A binder for this site has to cover a mixed surface of strands and loops, where methionine and leucine lie among acidic, basic and small polar side chains. Burying nonpolar groups is generally rewarding, but polar groups that lose their water need new partners. The target is a DRBM domain-containing protein from Rhizoctonia solani, possibly just one domain of it, and the binder is a helical minibinder of 68 residues. All structures and binding effects here are presumably sensible estimates from structure prediction; none has been measured.

Target sequence: MARRYTLFVGTRDDYNDYNWLEAIETWAQRSRHKLEWMVDKSEDKYTARISIDGNLVSHVIGTGNNLRSARIKLIQELDRSEPAILTI

Starting binder: LSGRERRQLGEAKRNPKFHSYVVNLQREARRALAAAPSRASRARTRAYYDDLFRFLIRQHQQYMRAQQ

Modelled complex:
């Protein structure tokens, strides 16, 4: 049975310095899922989406001034999604 | 989607790298449209998925440019 997997571990003070990219890669390894990033740049804004096992996650998006910030925002949105998207 | 965009989506669907992404999104869109409770909700749902299809078209075009 699949359970919610929570990426973030720590206090509120740890949130902004958390290694979100490592955390989702760890989840993918533990859960045996395959991640693929999709990034689009329009004007001066980066948009990031992710696929899990060939399925585009349609309800979650990350945006930012650069690739890294857009990806991190996406991962944060995944971690707090309801119903849970990241499971194990 | 416009007629041109439908042809571009077909090109992405024929590319092995993008086939499953297009097929899976089309299946998701069909389910969401079937579940829409009103004409207004169905219109919003269609617009939402059209934007996602346009995103996939752009991803495929980026991929094709990188192959040159």

The target offers E36, M38, V39, D40, R49 and S51 on strands, and G54, N55, L56, S58 and H59 in loops. The binder meets them with helices 2 and 3 and the loop before helix 2. Every replacement is in the binder, and each candidate is made from and compared with the current lead, initially the starting design.

E28→F + F55→M is computed to be unfavorable. In the lead, E28 on helix 2 hydrogen-bonds to target S58, while F55 on helix 3 lies against target M38, D40 and R49. Phenylalanine cannot make that bond, and methionine trades a flat ring for a flexible chain. The candidate cannot be placed reliably on the target, and either change could be responsible.

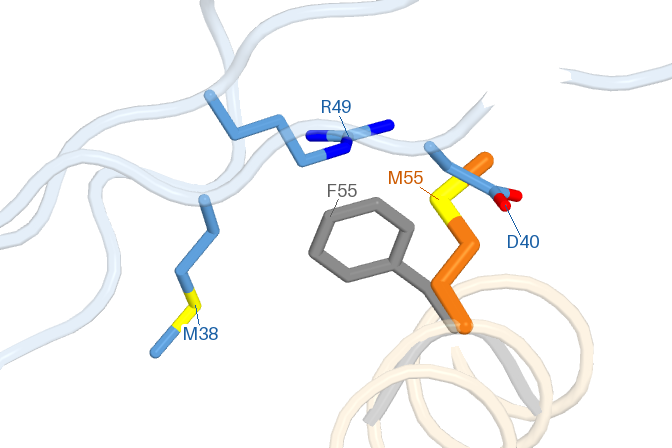
F55→M near target M38, D40 and R49, overlaid on the earlier pose, with the old side chain gray, the new one orange and target residues blue. Dashes in these pictures mark polar contacts in a single prediction; the discussion ignores those that don't recur across predictions.

With R58→I + Q59→R, predicted affinity decreases. On helix 3, R58 forms a salt bridge with target D40, and Q59 touches target M38 and hydrogen-bonds to the backbone of V39. No dependable pose emerges, so there is no sign that an arginine one position along can take over the charge pairing.

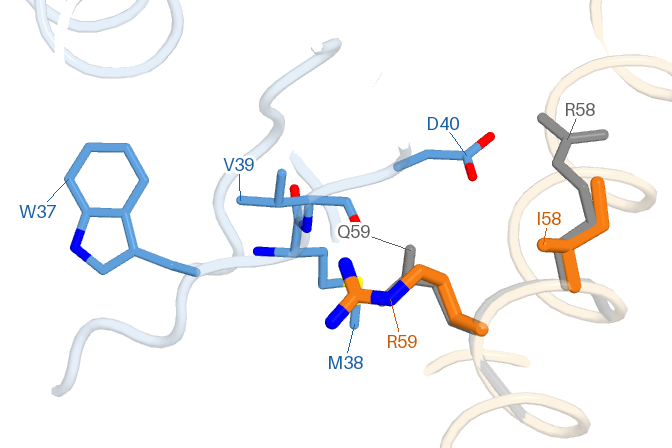
R58→I + Q59→R overlaid on the earlier pose, with target W37, M38, V39 and D40.

K17→S + E28→M is expected to hurt. The binder's loop residue K17 pairs with target E36, and serine is both short and uncharged. Methionine meanwhile removes the carboxylate that bonds to target S58. Losing these polar links may explain why the binding mode becomes uncertain.

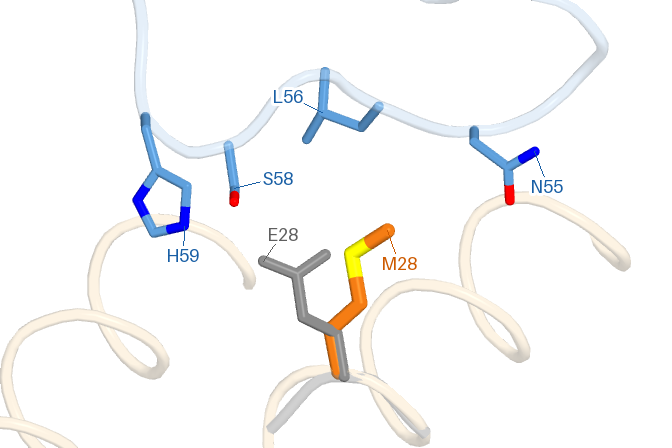
E28→M overlaid on the earlier pose, beside target N55, L56, S58 and H59.

Predicted affinity decreases for N24→I + F55→L. N24 on helix 2 hydrogen-bonds to target N55 and the backbone of G54, which an isoleucine side chain cannot do. Leucine offers less surface than F55 to the patch around target M38. The modelled placement is unreliable, and the two effects cannot be separated.

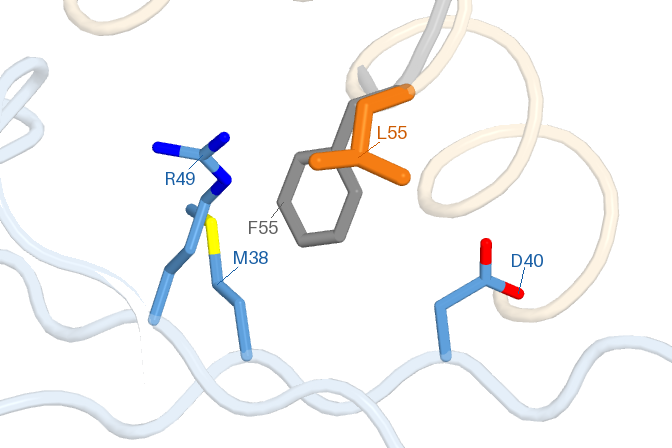
F55→L overlaid on the earlier pose, with target M38, D40 and R49.

Y48→F is computed to be strongly favorable and becomes the current lead. The tyrosine on helix 3 rests against target H59 and hydrogen-bonds to it and to the backbone of S58. Phenylalanine gives up those bonds but keeps ring contact with both residues. Perhaps a shorter aromatic side chain sits more comfortably against this loop, since the contacts alone do not explain so large a gain.

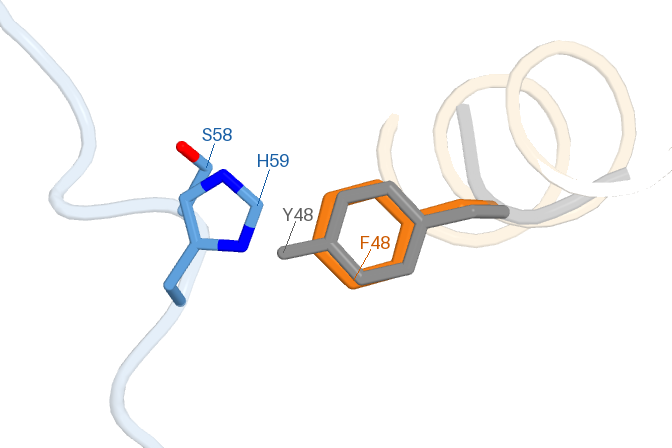
Y48→F beside target S58 and H59.

K13→R leaves predicted affinity essentially unchanged. Neither side chain at this helix 1 position engages the target consistently, and the charge stays positive. The lead keeps K13.

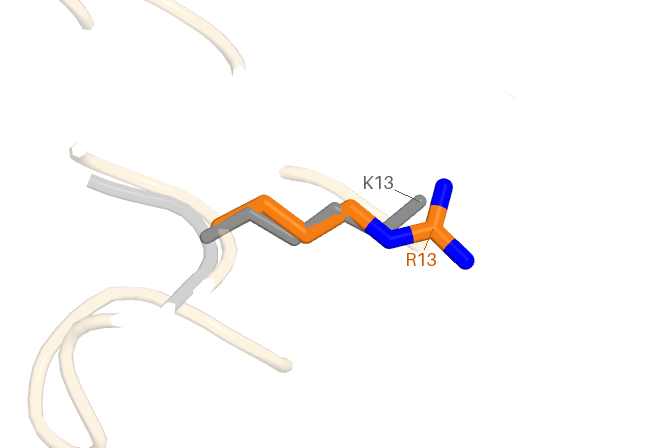
K13→R, with no target residue near enough to draw.

E11→A + F48→H is expected to help, and both replacements are carried forward. Histidine keeps the ring contact with target H59 and restores hydrogen bonds to H59 and the S58 backbone. Binder L56 also comes into contact with the target's own L56. A compact polar ring may provide tyrosine's bonds without its length. Position 11 on helix 1 has no lasting target contact in either form, but its contribution cannot be ruled out.

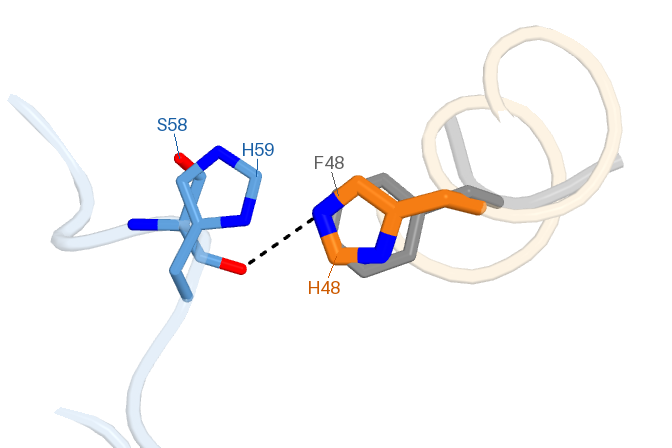
F48→H beside target S58 and H59.

For K17→R + L52→H, predicted affinity decreases sharply. Arginine retains the charge that pairs with target E36, whereas histidine puts a polar ring where L52 on helix 3 fits against target R49 and S58. That may disturb a close fit, but the candidate has no trustworthy pose and neither replacement is isolated.

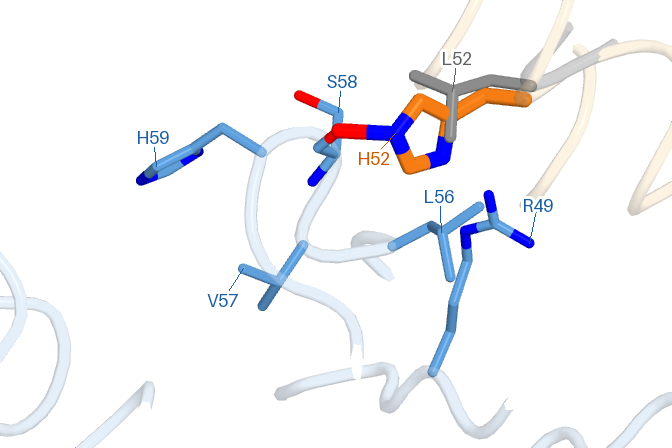
L52→H among target R49, L56, V57, S58 and H59.

F55→R is computed to be strongly unfavorable. In the current lead the ring covers target M38 and R49. Arginine would bring a positive charge close to R49 and remove nonpolar cover from the methionine, which plausibly explains the loss of a well-defined complex. The nearby acid, target D40, does not appear to compensate.

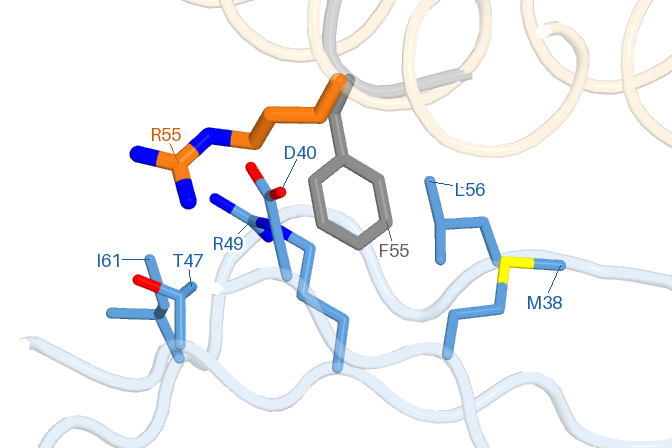
F55→R overlaid on the earlier pose, with target M38, D40, T47, R49, L56 and I61.

With Y21→I + R46→Q, predicted affinity increases, and the pair joins the lead. Y21 on helix 2 hydrogen-bonds to target E36 and S51 and touches M38 and G54. Isoleucine drops those bonds and settles against target M38 and L56. Binder L25 and L52 now reach target L56 too, while binder L56 loses its contact with it. A tighter hydrophobic cluster is the likely benefit, although the replacement at 46, a helix 3 position with no regular target contact, is not tested alone.

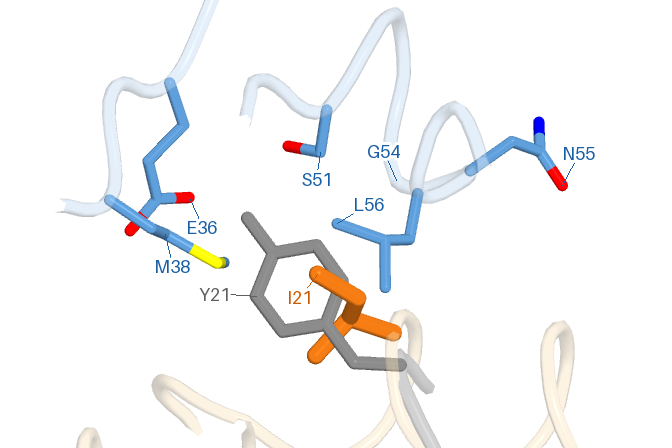
Y21→I with target E36, M38, S51, G54, N55 and L56.

I21→A + L56→H is expected to hurt badly. Binder I21 and L56 both contact target M38, and I21 also covers target L56. Alanine shrinks one side of that cover and histidine makes the other polar. The binder no longer docks convincingly, consistent with a need for nonpolar bulk here.

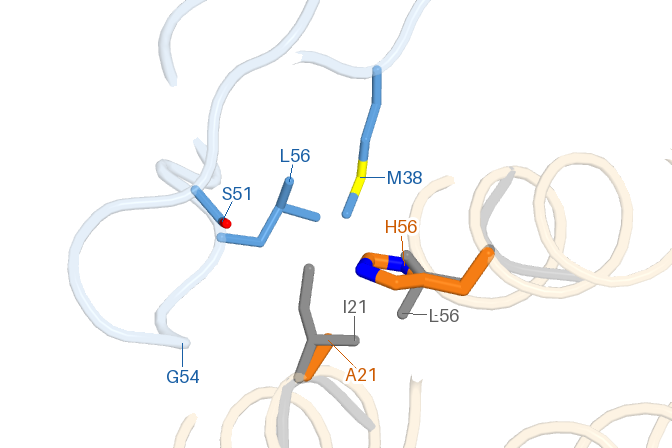
I21→A + L56→H overlaid on the earlier pose, with target M38, S51, G54 and L56.

S20→N + Q59→M is computed to be about neutral and is not adopted. Position 20 on helix 2 only grazes target G54 either way. Methionine gives up the glutamine's bond to the target V39 backbone but lies along M38, V39 and D40, while binder Q62 shifts its hydrogen bond from D40 to that backbone. These exchanges may roughly cancel.

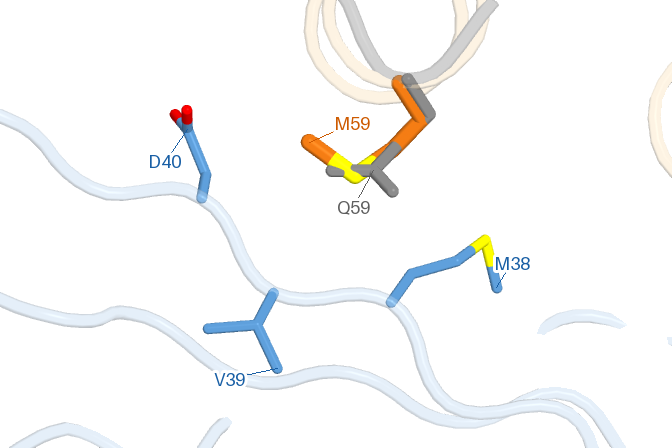
Q59→M beside target M38, V39 and D40.

Predicted affinity hardly moves with A32→T. This helix 2 position makes no persistent target contact, so the added hydroxyl and methyl groups have little to act on. The lead retains alanine.

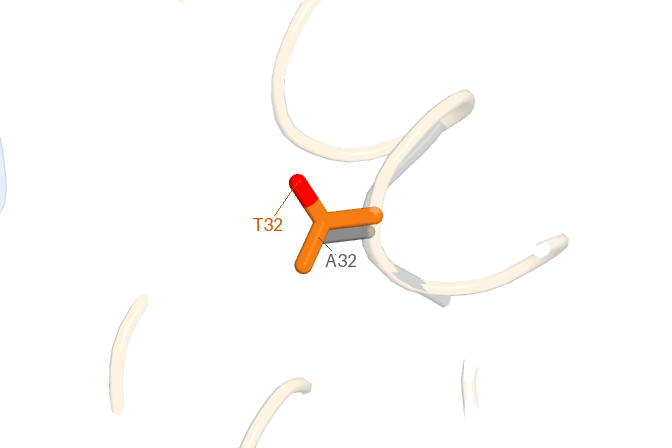
A32→T, with no target residue close enough to show.

K17→E + Q59→E is computed to be highly unfavorable. One glutamate replaces the lysine paired with target E36, and the other replaces the glutamine bonded to the V39 backbone, next to target D40. Repulsion from these acids is a reasonable inference, though the pose is too uncertain to confirm it.

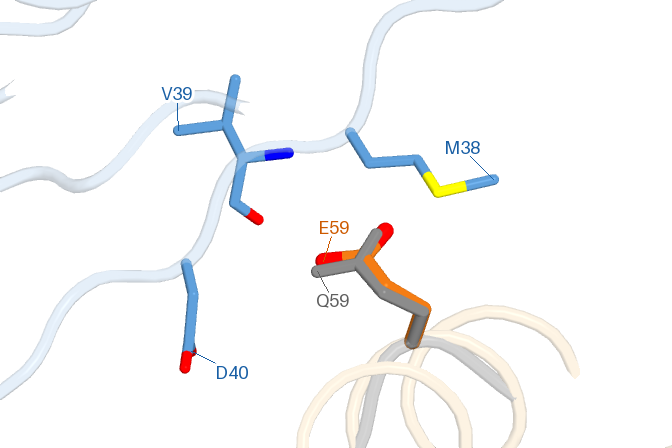
Q59→E overlaid on the earlier pose, with target M38, V39 and D40.

K17→Y is expected to hurt. The salt bridge to target E36 disappears, and tyrosine finds no stable contact in its place. Because this replacement comes alone, it gives direct support to the value of the lysine's charge pairing.

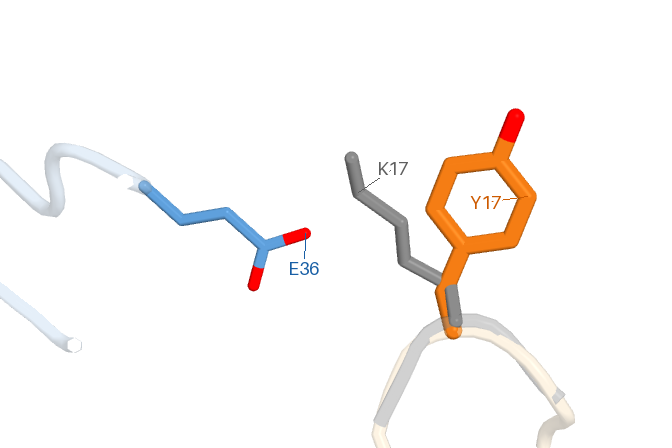
K17→Y near target E36.

Predicted affinity decreases greatly with L25→Y + L56→A. Binder L25 on helix 2 touches target L56, and binder L56 on helix 3 touches target M38. Tyrosine may crowd the first contact while alanine leaves a gap at the second. No reliable arrangement is found that could distinguish these possibilities.

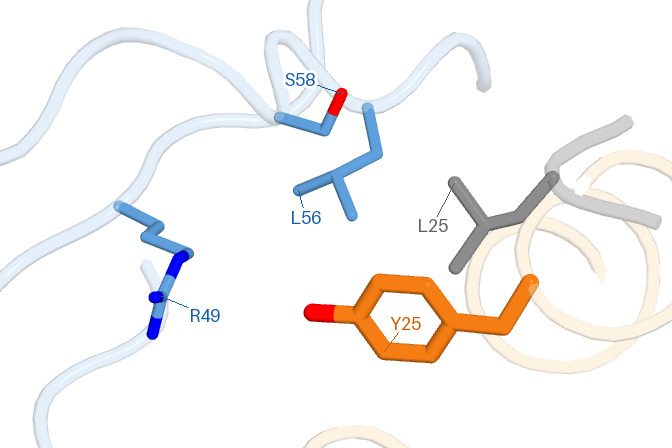
L25→Y with target R49, L56 and S58.

I21→Q + N24→S is computed to be unfavorable. Glutamine still touches target M38 and adds hydrogen bonds to E36 and, backbone to backbone, G54. Serine keeps the bond to target N55 but loses the one to G54, which binder S20 picks up. Target L56 loses contact with binder positions 21, 25 and 52 and regains only binder L56. The new polar contacts apparently do not repay the loosened hydrophobic cluster, though the shorter residue at 24 may share the cost.

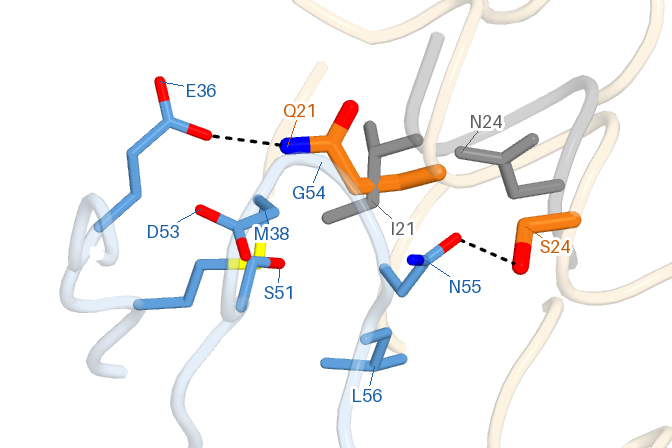
I21→Q + N24→S with target E36, M38, S51, D53, G54, N55 and L56.

K17→R + E28→R is expected to hurt substantially. R17 preserves the salt bridge with target E36, but R28 bonds to the backbone of target L56 instead of to S58. Binder H48 loses its hydrogen bonds to target S58 and H59, and binder L25 loses touch with target L56. These losses cluster around position 28, suggesting that its longer, oppositely charged side chain unsettles the loop contacts, although R17 is never tested alone.

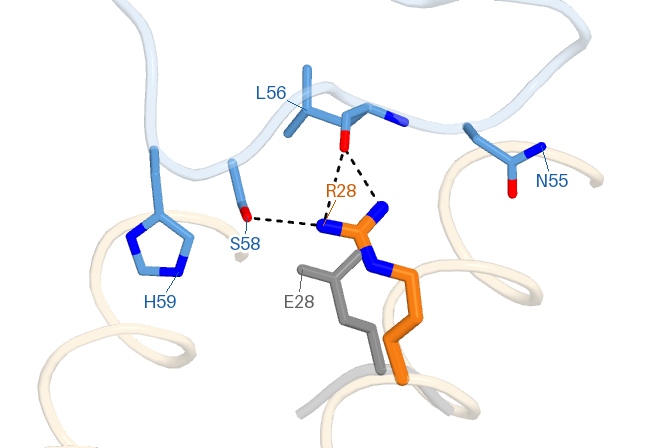
E28→R beside target N55, L56, S58 and H59.

The best design overall carries E11→A + Y21→I + R46→Q + Y48→H. Its predicted affinity is far higher than that of the start, and its interface is modelled with confidence.

Final binder: LSGRERRQLGAAKRNPKFHSIVVNLQREARRALAAAPSRASRARTQAHYDDLFRFLIRQHQQYMRAQQ

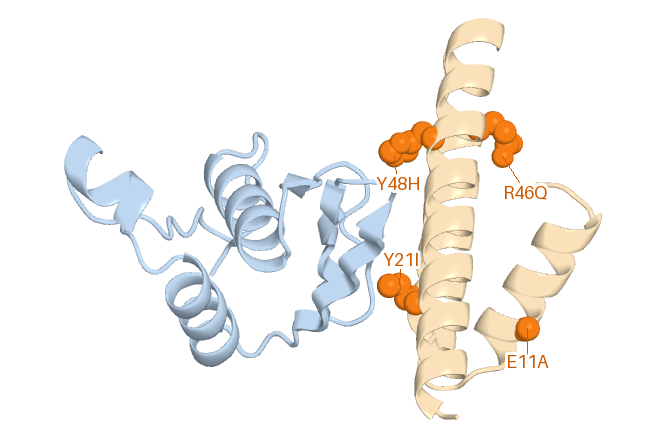
The final complex, with the target pale blue, the binder pale orange and side chains that differ from the start as orange spheres.

The predictions favor a nonpolar center over target M38 and L56, supplied by binder I21, L25, L52, F55 and L56, with phenylalanine also covering target R49. At binder position 48 they favor a compact ring against target S58 and H59: phenylalanine over tyrosine, with histidine in the best design.

Around that center, the favored arrangement keeps binder K17 and R58 opposite target E36 and D40, N24 bonded to target G54 and N55, and E28 bonded to target S58. Binder Q59 meets the target V39 backbone, though methionine appears tolerated there, and Q62 bonds to target D40. Much of this rests on paired replacements, with the clearest single-position evidence at 17, 48 and 55. The predictions discourage shrinking the central side chains or making them polar, placing arginine at 55 or probably 28, and facing the target's acids with more acids. Extra hydrogen bonds are not expected to help when they come at the expense of hydrophobic fit.